Scientist: The target is an HTH marR-type domain-containing protein from Chloroflexota: MDEKWTFITNHGLVLSHIAQNPKITAREIALTVGITERTTHKIITDLEQSNYISKTRIGRRNIYEVNFRNYLRHPSKKDIEVSSILQALNVTIDNSDSNDSKYASA

The starting antibody Fv, numbered sequentially along each chain, is: VH: EVQLVESGGGLVQPGGSLRLSCAASGLTSSDRRSSWVRQAPGKGLEWVSVFHSGDVTNNADSVKGRFTISRDNSKNTLYLQMNSLRAEDTAVYYCARPKRSGALAVWGQGTTVTVSS VL: DIQMTQSPSSLSASVGDRVTITCRASQSIFNNLNWYQQKPGKAPKLLIYAASKLQSGVPSRFSGSGSGTDFTLTISSLQPEDFAIYYCQEDLFVLRGYTFGPGTKVDIK

A model of the two together, with the target as the first chain:
């Protein structure tokens, strides 16, 4: 019997890769996470239906956006933004204060 | 201080074309995210077009196929090419730059486009 | 897509009054709600972002509250310079575009 235990679910991993690379393909996600493309598409659909991501077709590519202000799903953690988990996974570009400093806060 | 100055507005007949410019000054970063927002006389604000991270662009359905957003990074200038203009495109056109989110923190003064026969 | 409504469409108030403007989204936008002030002949000015965060340089009499679908802008003590139209705006997913509320006009008596 295999011990299949991870701290972060495949939904969390898929979201983290989308947040790091909004132009990532489902194939690239599947290879990196170690899941099938079919499972990857299912997870993307789950994330989209729950408003963690948006998928927009621009030209020939799907471009993702992440709603960093959406909450964790477990009732005991419902007040915690998903950005906290993403920061713990070293996702900094889309949610960093450095974007705000580029506009010179006054 | 970041400042945005729009230009290129004017009077044009239906079916005509204009190109709006938005010159940015005081930029200290490589963040190129910008939007065009318009306001018809006596009306509210309407999003028109976005230039986003990775040079990704999108346009509102009302202008899709007629308007094209682009940028000349060497001049820090955003453009809106407007073709096949209609009377309902009459508005003040603003360029704006967002915070890390979509909150539009910096706005230009606007340039007026009038489309009339 | 997301529809935004504002209430009231207009109001008149005296200097010193507490003014409350509401904004409602047709679906949850979480805290992805911004407030703008626009004076006649001028560009909009960002007041509040992320539902409740005060933009730099904005007087502390302005505050924002709410999350999900219902949001409120409050001016705790109306000043003569607060005569303007106030817009809410959702920024849930920027590549889909922004949706602005229809605006609330505030007149000083």
């Amino acid at each position: 019997m295999d011990e299949k235990w991870t701290f972060i679910t495949n939904h969390g991993l898929v979201l983290s890769h989308i947040a790091q690379n909004p132009k990532i393909t489902a194939r690239e996600i599947a290879l990196t996470v170690g899941i099938t493309e079919r499972t990857t598409h299912k997870i993307i659909t789950d994330l989209e239906q729950s408003n963690y991501i948006s998928k927009t077709r621009i030209g020939r590519r799907n471009i993702y956006e992440v709603n960093f202000r959406n909450y964790l799903r477990h009732p005991s953690k419902k007040d915690i933004e998903v950005s906290s988990i993403l920061q713990a996974l070293n996702v900094t570009i889309d949610n960093s204060d450095s974007n705000d400093s580029k506009y010179a806060s006054a | 201080e970041v400042q945005l100055v729009e230009s290129g507005g004017g009077l044009v007949q239906p079916g005509g074309s204009l190109r709006l410019s938005c010159a940015a000054s005081g930029l200290t970063s490589s963040d190129r995210r910008s939007s065009w927002v318009r306001q018809a006389p006596g009306k509210g604000l309407e999003w028109v077009s976005v230039f986003h991270s990775g040079d990704v662009t999108n346009n509102a359905d009302s202008v899709k196929g007629r308007f094209t957003i682009s940028r000349d990074n060497s001049k820090n200038t955003l453009y809106l090419q407007m073709n096949s203009l209609r009377a309902e495109d009459t508005a003040v056109y603003y360029c704006a730059r967002p915070k890390r989110s979509g909150a539009l923190a910096v706005w230009g003064q606007g340039t007026t486009v009038t489309v009339s026969s | 897509d997301i529809q935004m409504t504002q209430s009231p469409s207009s109001l008149s108030a005296s200097v010193g009054d507490r003014v409350t403007i509401t904004c409602r989204a047709s679906q949850s936008i979480f805290n992805n709600l911004n407030w703008y002030q626009q004076k006649p002949g001028k560009a909009p000015k960002l007041l509040i972002y992320a539902a409740s965060k005060l933009q730099s340089g904005v007087p502390s009499r302005f505050s924002g509250s709410g999350s999900g679908t219902d949001f409120t802008l409050t001016i705790s003590s109306l000043q003569p310079e607060d005569f303007a139209i106030y817009y809410c705006q959702e920024d849930l997913f920027v590549l889909r575009g922004y949706t602005f509320g229809p605006g609330t006009k505030v007149d000083i008596k």

Colleague: Every structure and verdict on binding here is predicted from a modeled interface, and none is measured.

Scientist: What comes of VH R32->Y, H52->W and K99->R, one in each VH CDR?

Colleague: The calculation favors them, and all three enter the parent sequence. VH W52 rests against target P22 and E65, where histidine had no stable contact. VH R99 turns a glancing touch of target D100 into a salt bridge and also meets Y103. VH position 32 stays unengaged. The new contacts plausibly help, but no substitution can be credited alone.

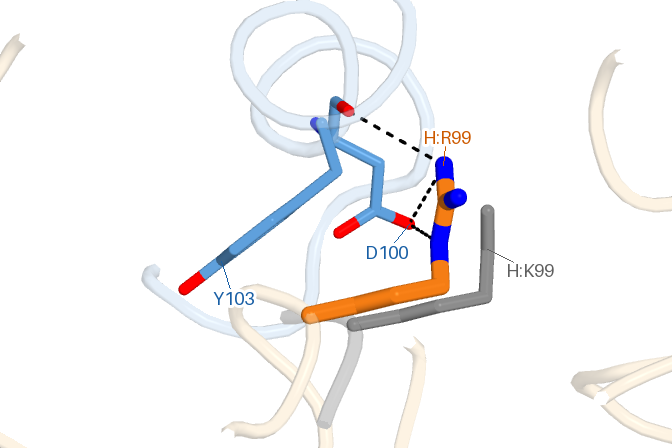
VH K99->R beside target D100 and Y103, with the old side chain gray, the new orange and target residues blue. Only one of the repeated predictions is pictured each time, with dashes for its possible hydrogen bonds; only those that persist from model to model count as bonds in the text.

Scientist: And VH T28->Q and W52->R with VL N32->E?

Colleague: That step is strongly disfavored. No reliable pose emerges, so the new contacts are unknown. It removes both the tryptophan and the CDR-L1 asparagine that hydrogen-bonds to target N67 and R69, and either could matter.

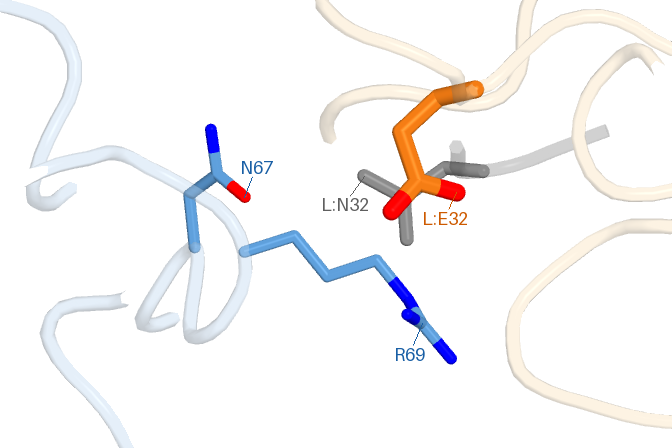
VL N32->E with target N67 and R69.

Scientist: How about VH T57->L and R100->I with VL F93->H?

Colleague: They are disfavored by a wide margin. In CDR-L3, phenylalanine covers target I53, S54, E65 and N67, whereas the smaller, polar histidine holds only S54. The pose moves, and although VH I100 finds new packing, including target F68 and I93, VL F30 leaves target N70 and Y71.

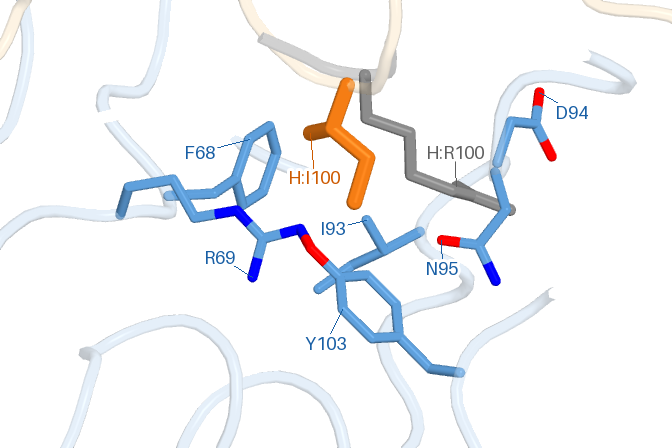
VH R100->I near target F68, R69, I93 and N95, with the old binder laid onto the new pose.

Scientist: What about VL N32->F, R96->K and, in the framework, Y49->K?

Colleague: The calculation strongly disfavors them. VL F32 still lies against target N67 and R69, but its ring cannot supply the amide's hydrogen bonds, a possible cost. VL K96 bonds to the backbone of target K55 instead of to S54, and VL L92 loses target N67.

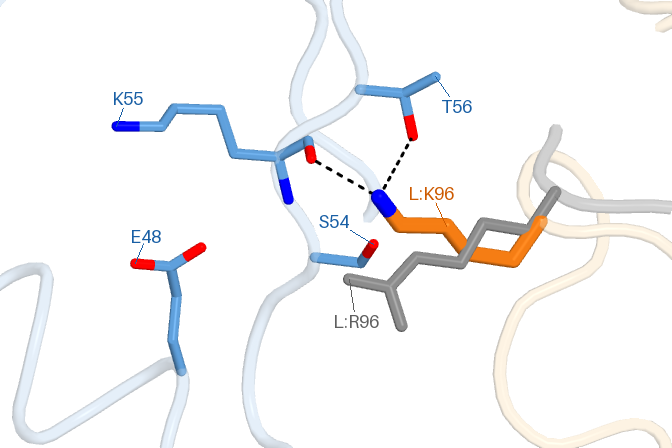
VL R96->K near target S54, K55 and T56.

Scientist: And VL N31->W alone, in CDR-L1?

Colleague: It is disfavored. Tryptophan presses against target R69, Y71 and E81, which asparagine only grazes, and the pose shifts. The added contact does not explain the decline.

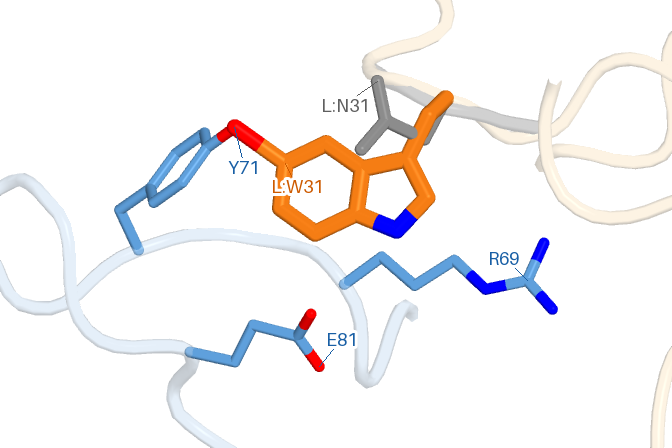
VL N31->W with target R69, Y71 and E81.

Scientist: What does VL R96->Y do in CDR-L3?

Colleague: This is disfavored too. Tyrosine touches target S54 without making arginine's hydrogen bond, suggesting that ring packing is a poor exchange for that polar contact in this pose.

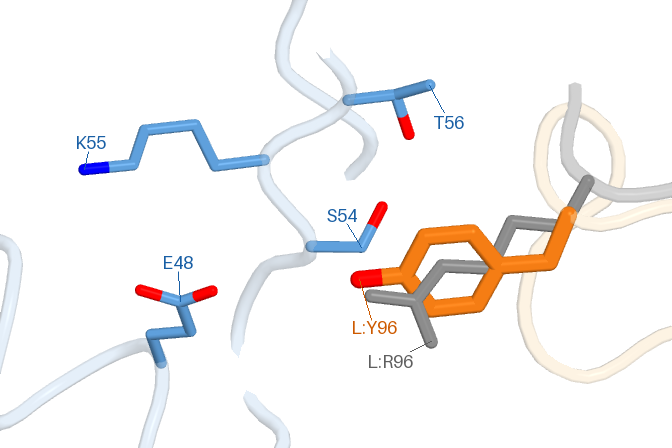
VL R96->Y near target S54, K55 and T56.

Scientist: Suppose we combine VH A105->I with VL L92->R and V94->I?

Colleague: The calculation disfavors the combination. VL R92 only skims target N67, where leucine sits closely, and VL F30 loses target Y71. Those losses seem the likelier cause, since VL I94 keeps the backbone hydrogen bond to target E65 and VH position 105 remains out of steady contact.

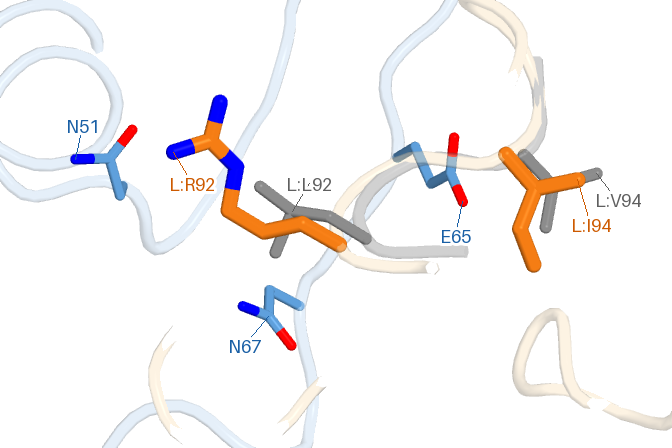
VL L92->R and V94->I with target N51, E65 and N67.

Scientist: What about reversing a CDR-H3 charge with VH R99->D?

Colleague: That is favored and joins the parent sequence. The salt bridge to target D100 and packing with Y103 disappear, leaving aspartate just brushing target S96. The pose shifts, and VL R96 loses its bond to target S54. These contacts do not explain the gain, but both polar links are evidently dispensable in the model.

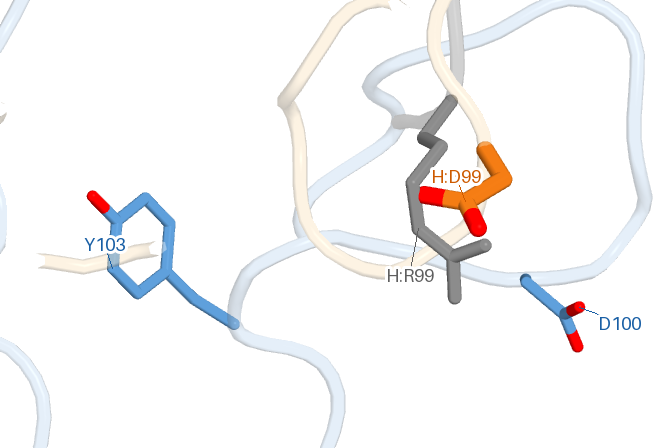
VH R99->D with target D100 and Y103.

Scientist: And VH A103->E in the same loop?

Colleague: It comes out disfavored. Alanine has no lasting contact, and glutamate scarcely reaches target R69 as the pose changes. Placing a charge near the interface without forming a salt bridge may be costly here.

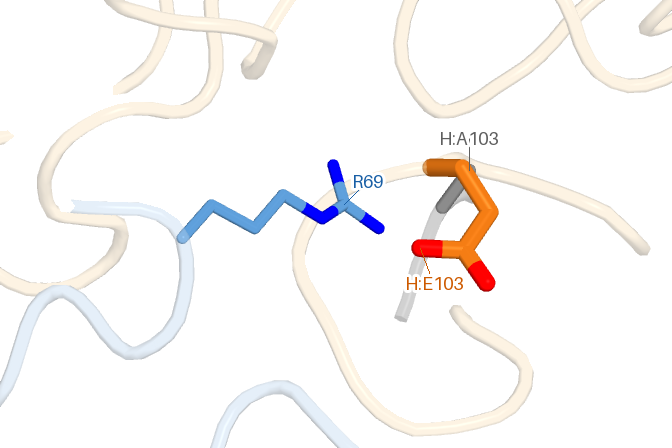
VH A103->E beside target R69.

Scientist: How does VH D31->N fare in CDR-H1?

Colleague: The calculation is essentially indifferent, so the parent sequence stays. The neutral amide settles against target D97, which the like-charged aspartate hardly meets, but brings no clear benefit.

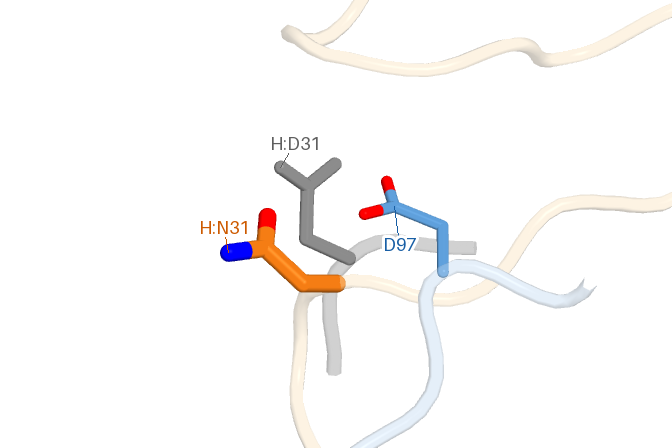
VH D31->N beside target D97.

Scientist: What if VH D31->N comes with VL N31->R and R96->K?

Colleague: Together they are favored, and all are carried forward. In a shifted pose, VH N31 lies against target N99. VL R31 gives up asparagine's hydrogen bond to target Y71, while VL K96 remains as peripheral as the arginine. Since the VH substitution alone makes little difference, the gain seems to need at least one VL change, though their contacts do not show why.

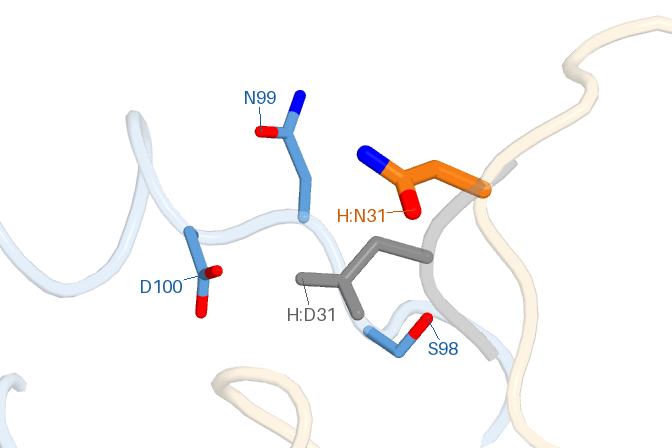
VH D31->N with target S98, N99 and D100.

Scientist: What follows from VH Y32->W and G54->A with VL F93->Q?

Colleague: The step is heavily disfavored. The backbone hydrogen bonds of VH Y32 to target S98 and VH G54 to target K23 vanish. VL Q93, like the earlier histidine, retains only target S54, which suggests that this patch prefers a nonpolar ring. New salt bridges in the altered pose do not compensate.

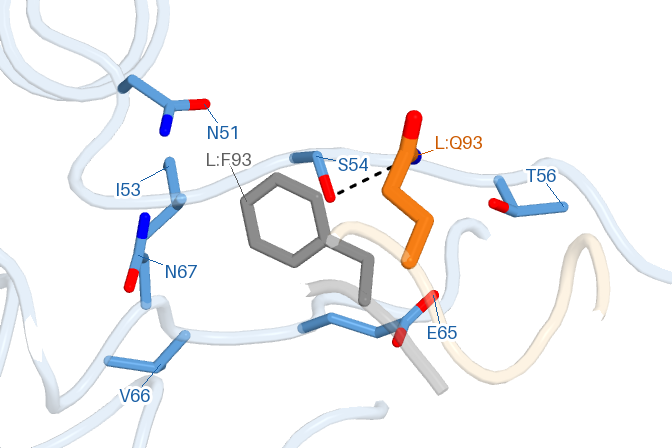
VL F93->Q near target I53, S54, E65 and N67.

Scientist: And VH W52->F and R100->T with VL R31->N?

Colleague: These are strongly disfavored as well. VH W52 spans target P22, I63 and E65, but the smaller phenylalanine reaches only E65, and nearby VH G54 loses its bond to target K23. VH T100 keeps a backbone bond to target N95 but stops packing against D94. VL N31 gains a backbone bond to target R69, apparently too little in return.

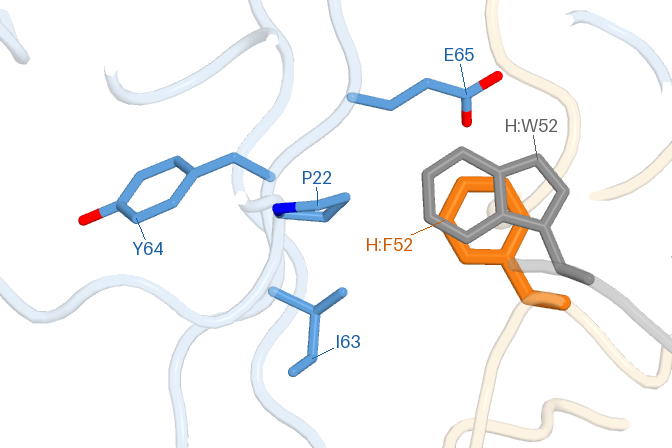
VH W52->F near target P22, I63 and E65.

Scientist: How about VH Y32->I and G102->H with VL A50->F?

Colleague: The calculation disfavors them sharply. VH I32 loses the bond to target S98, VH H102 makes only faint contact, and VL F50, in CDR-L2, meets target R69 as alanine does. The pose moves and VH W52 loses its packing, perhaps because the added bulk displaces the binder.

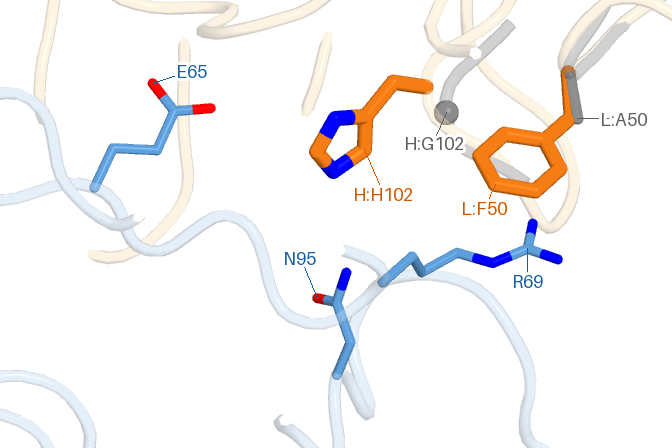
VL A50->F and VH G102->H with target E65, R69 and N95, the old binder laid onto the new pose.

Scientist: What about VH S53->R with VL A50->E and V94->L?

Colleague: That set is disfavored. VL E50 gains a salt bridge to target R69, yet VH S101 and VL N32 lose their hydrogen bonds to it, possibly a poor trade. VH R53 swaps serine's bond to target Y103 for one to the A19 backbone, plus packing with P22 and D97. VL L94 preserves the backbone bond to target E65.

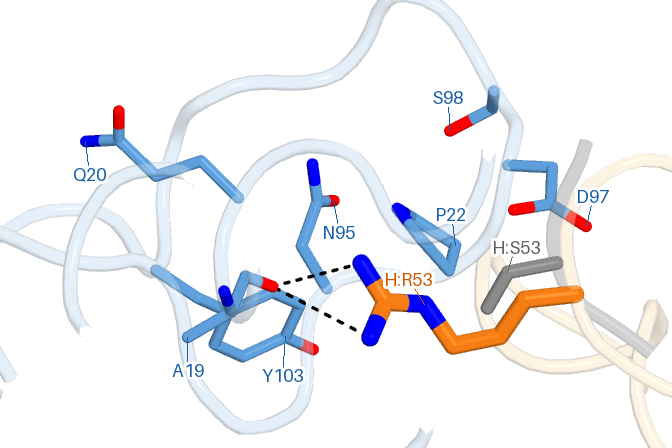
VH S53->R near target A19, P22, D97 and Y103.

Scientist: And VH R33->S and S53->M with VL L95->Y?

Colleague: They are greatly disfavored. VH R33 runs along target N95 through S98, hydrogen-bonding to the loop's backbone, while the short serine holds none of it. VH M53 meets target P22 but drops the bond to Y103. VL Y95 packs against target T56 instead of I58 and I63, and the pose shifts. Any of these changes could contribute.

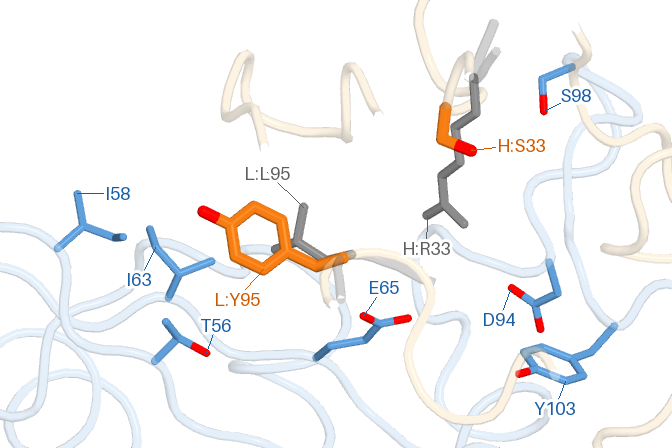
VH R33->S and VL L95->Y near target T56, I58, I63 and S98.

Scientist: Which design stands highest overall?

Colleague: The parent sequence carrying VH D31->N, R32->Y, H52->W and K99->D with VL N31->R and R96->K. It is strongly favored over the start, with a confidently predicted interface: VH: EVQLVESGGGLVQPGGSLRLSCAASGLTSSNYRSSWVRQAPGKGLEWVSVFWSGDVTNNADSVKGRFTISRDNSKNTLYLQMNSLRAEDTAVYYCARPDRSGALAVWGQGTTVTVSS VL: DIQMTQSPSSLSASVGDRVTITCRASQSIFRNLNWYQQKPGKAPKLLIYAASKLQSGVPSRFSGSGSGTDFTLTISSLQPEDFAIYYCQEDLFVLKGYTFGPGTKVDIK

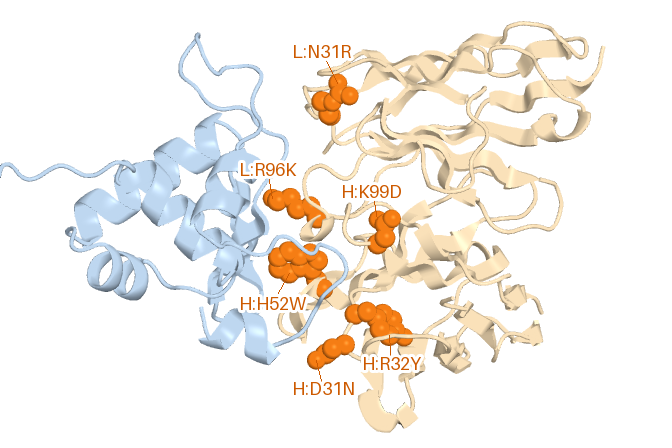
The whole final complex, with the target pale blue, the binder pale orange and side chains differing from the start as orange spheres.

Scientist: So what does this target want from a binder?

Colleague: The predictions favor aromatic and aliphatic cover around its strands: VH W52 over target P22, I63 and E65, VL F93 over target I53 and S54, and VL L95 over target I58 and I63. VL F30 and L92 extend that packing, while VL V94 and L95 make backbone hydrogen bonds to target E65.

Along the target's loops they favor hydrogen bonding: VH Y32, R33 and R100 along target D94 through S98, VH G54 at target K23, and the amide of VL N32 at target N67 and R69. Most of these preferences are inferred from grouped substitutions, though aspartate over arginine at VH 99 is shown in isolation.

They weigh against tryptophan at VL 31, tyrosine at VL 96 and glutamate at VH 103 and, less directly, against polar replacements for VL F93 or smaller residues at VH 33 and 52. Designs that gain a salt bridge while surrendering established packing or hydrogen bonds are repeatedly disfavored.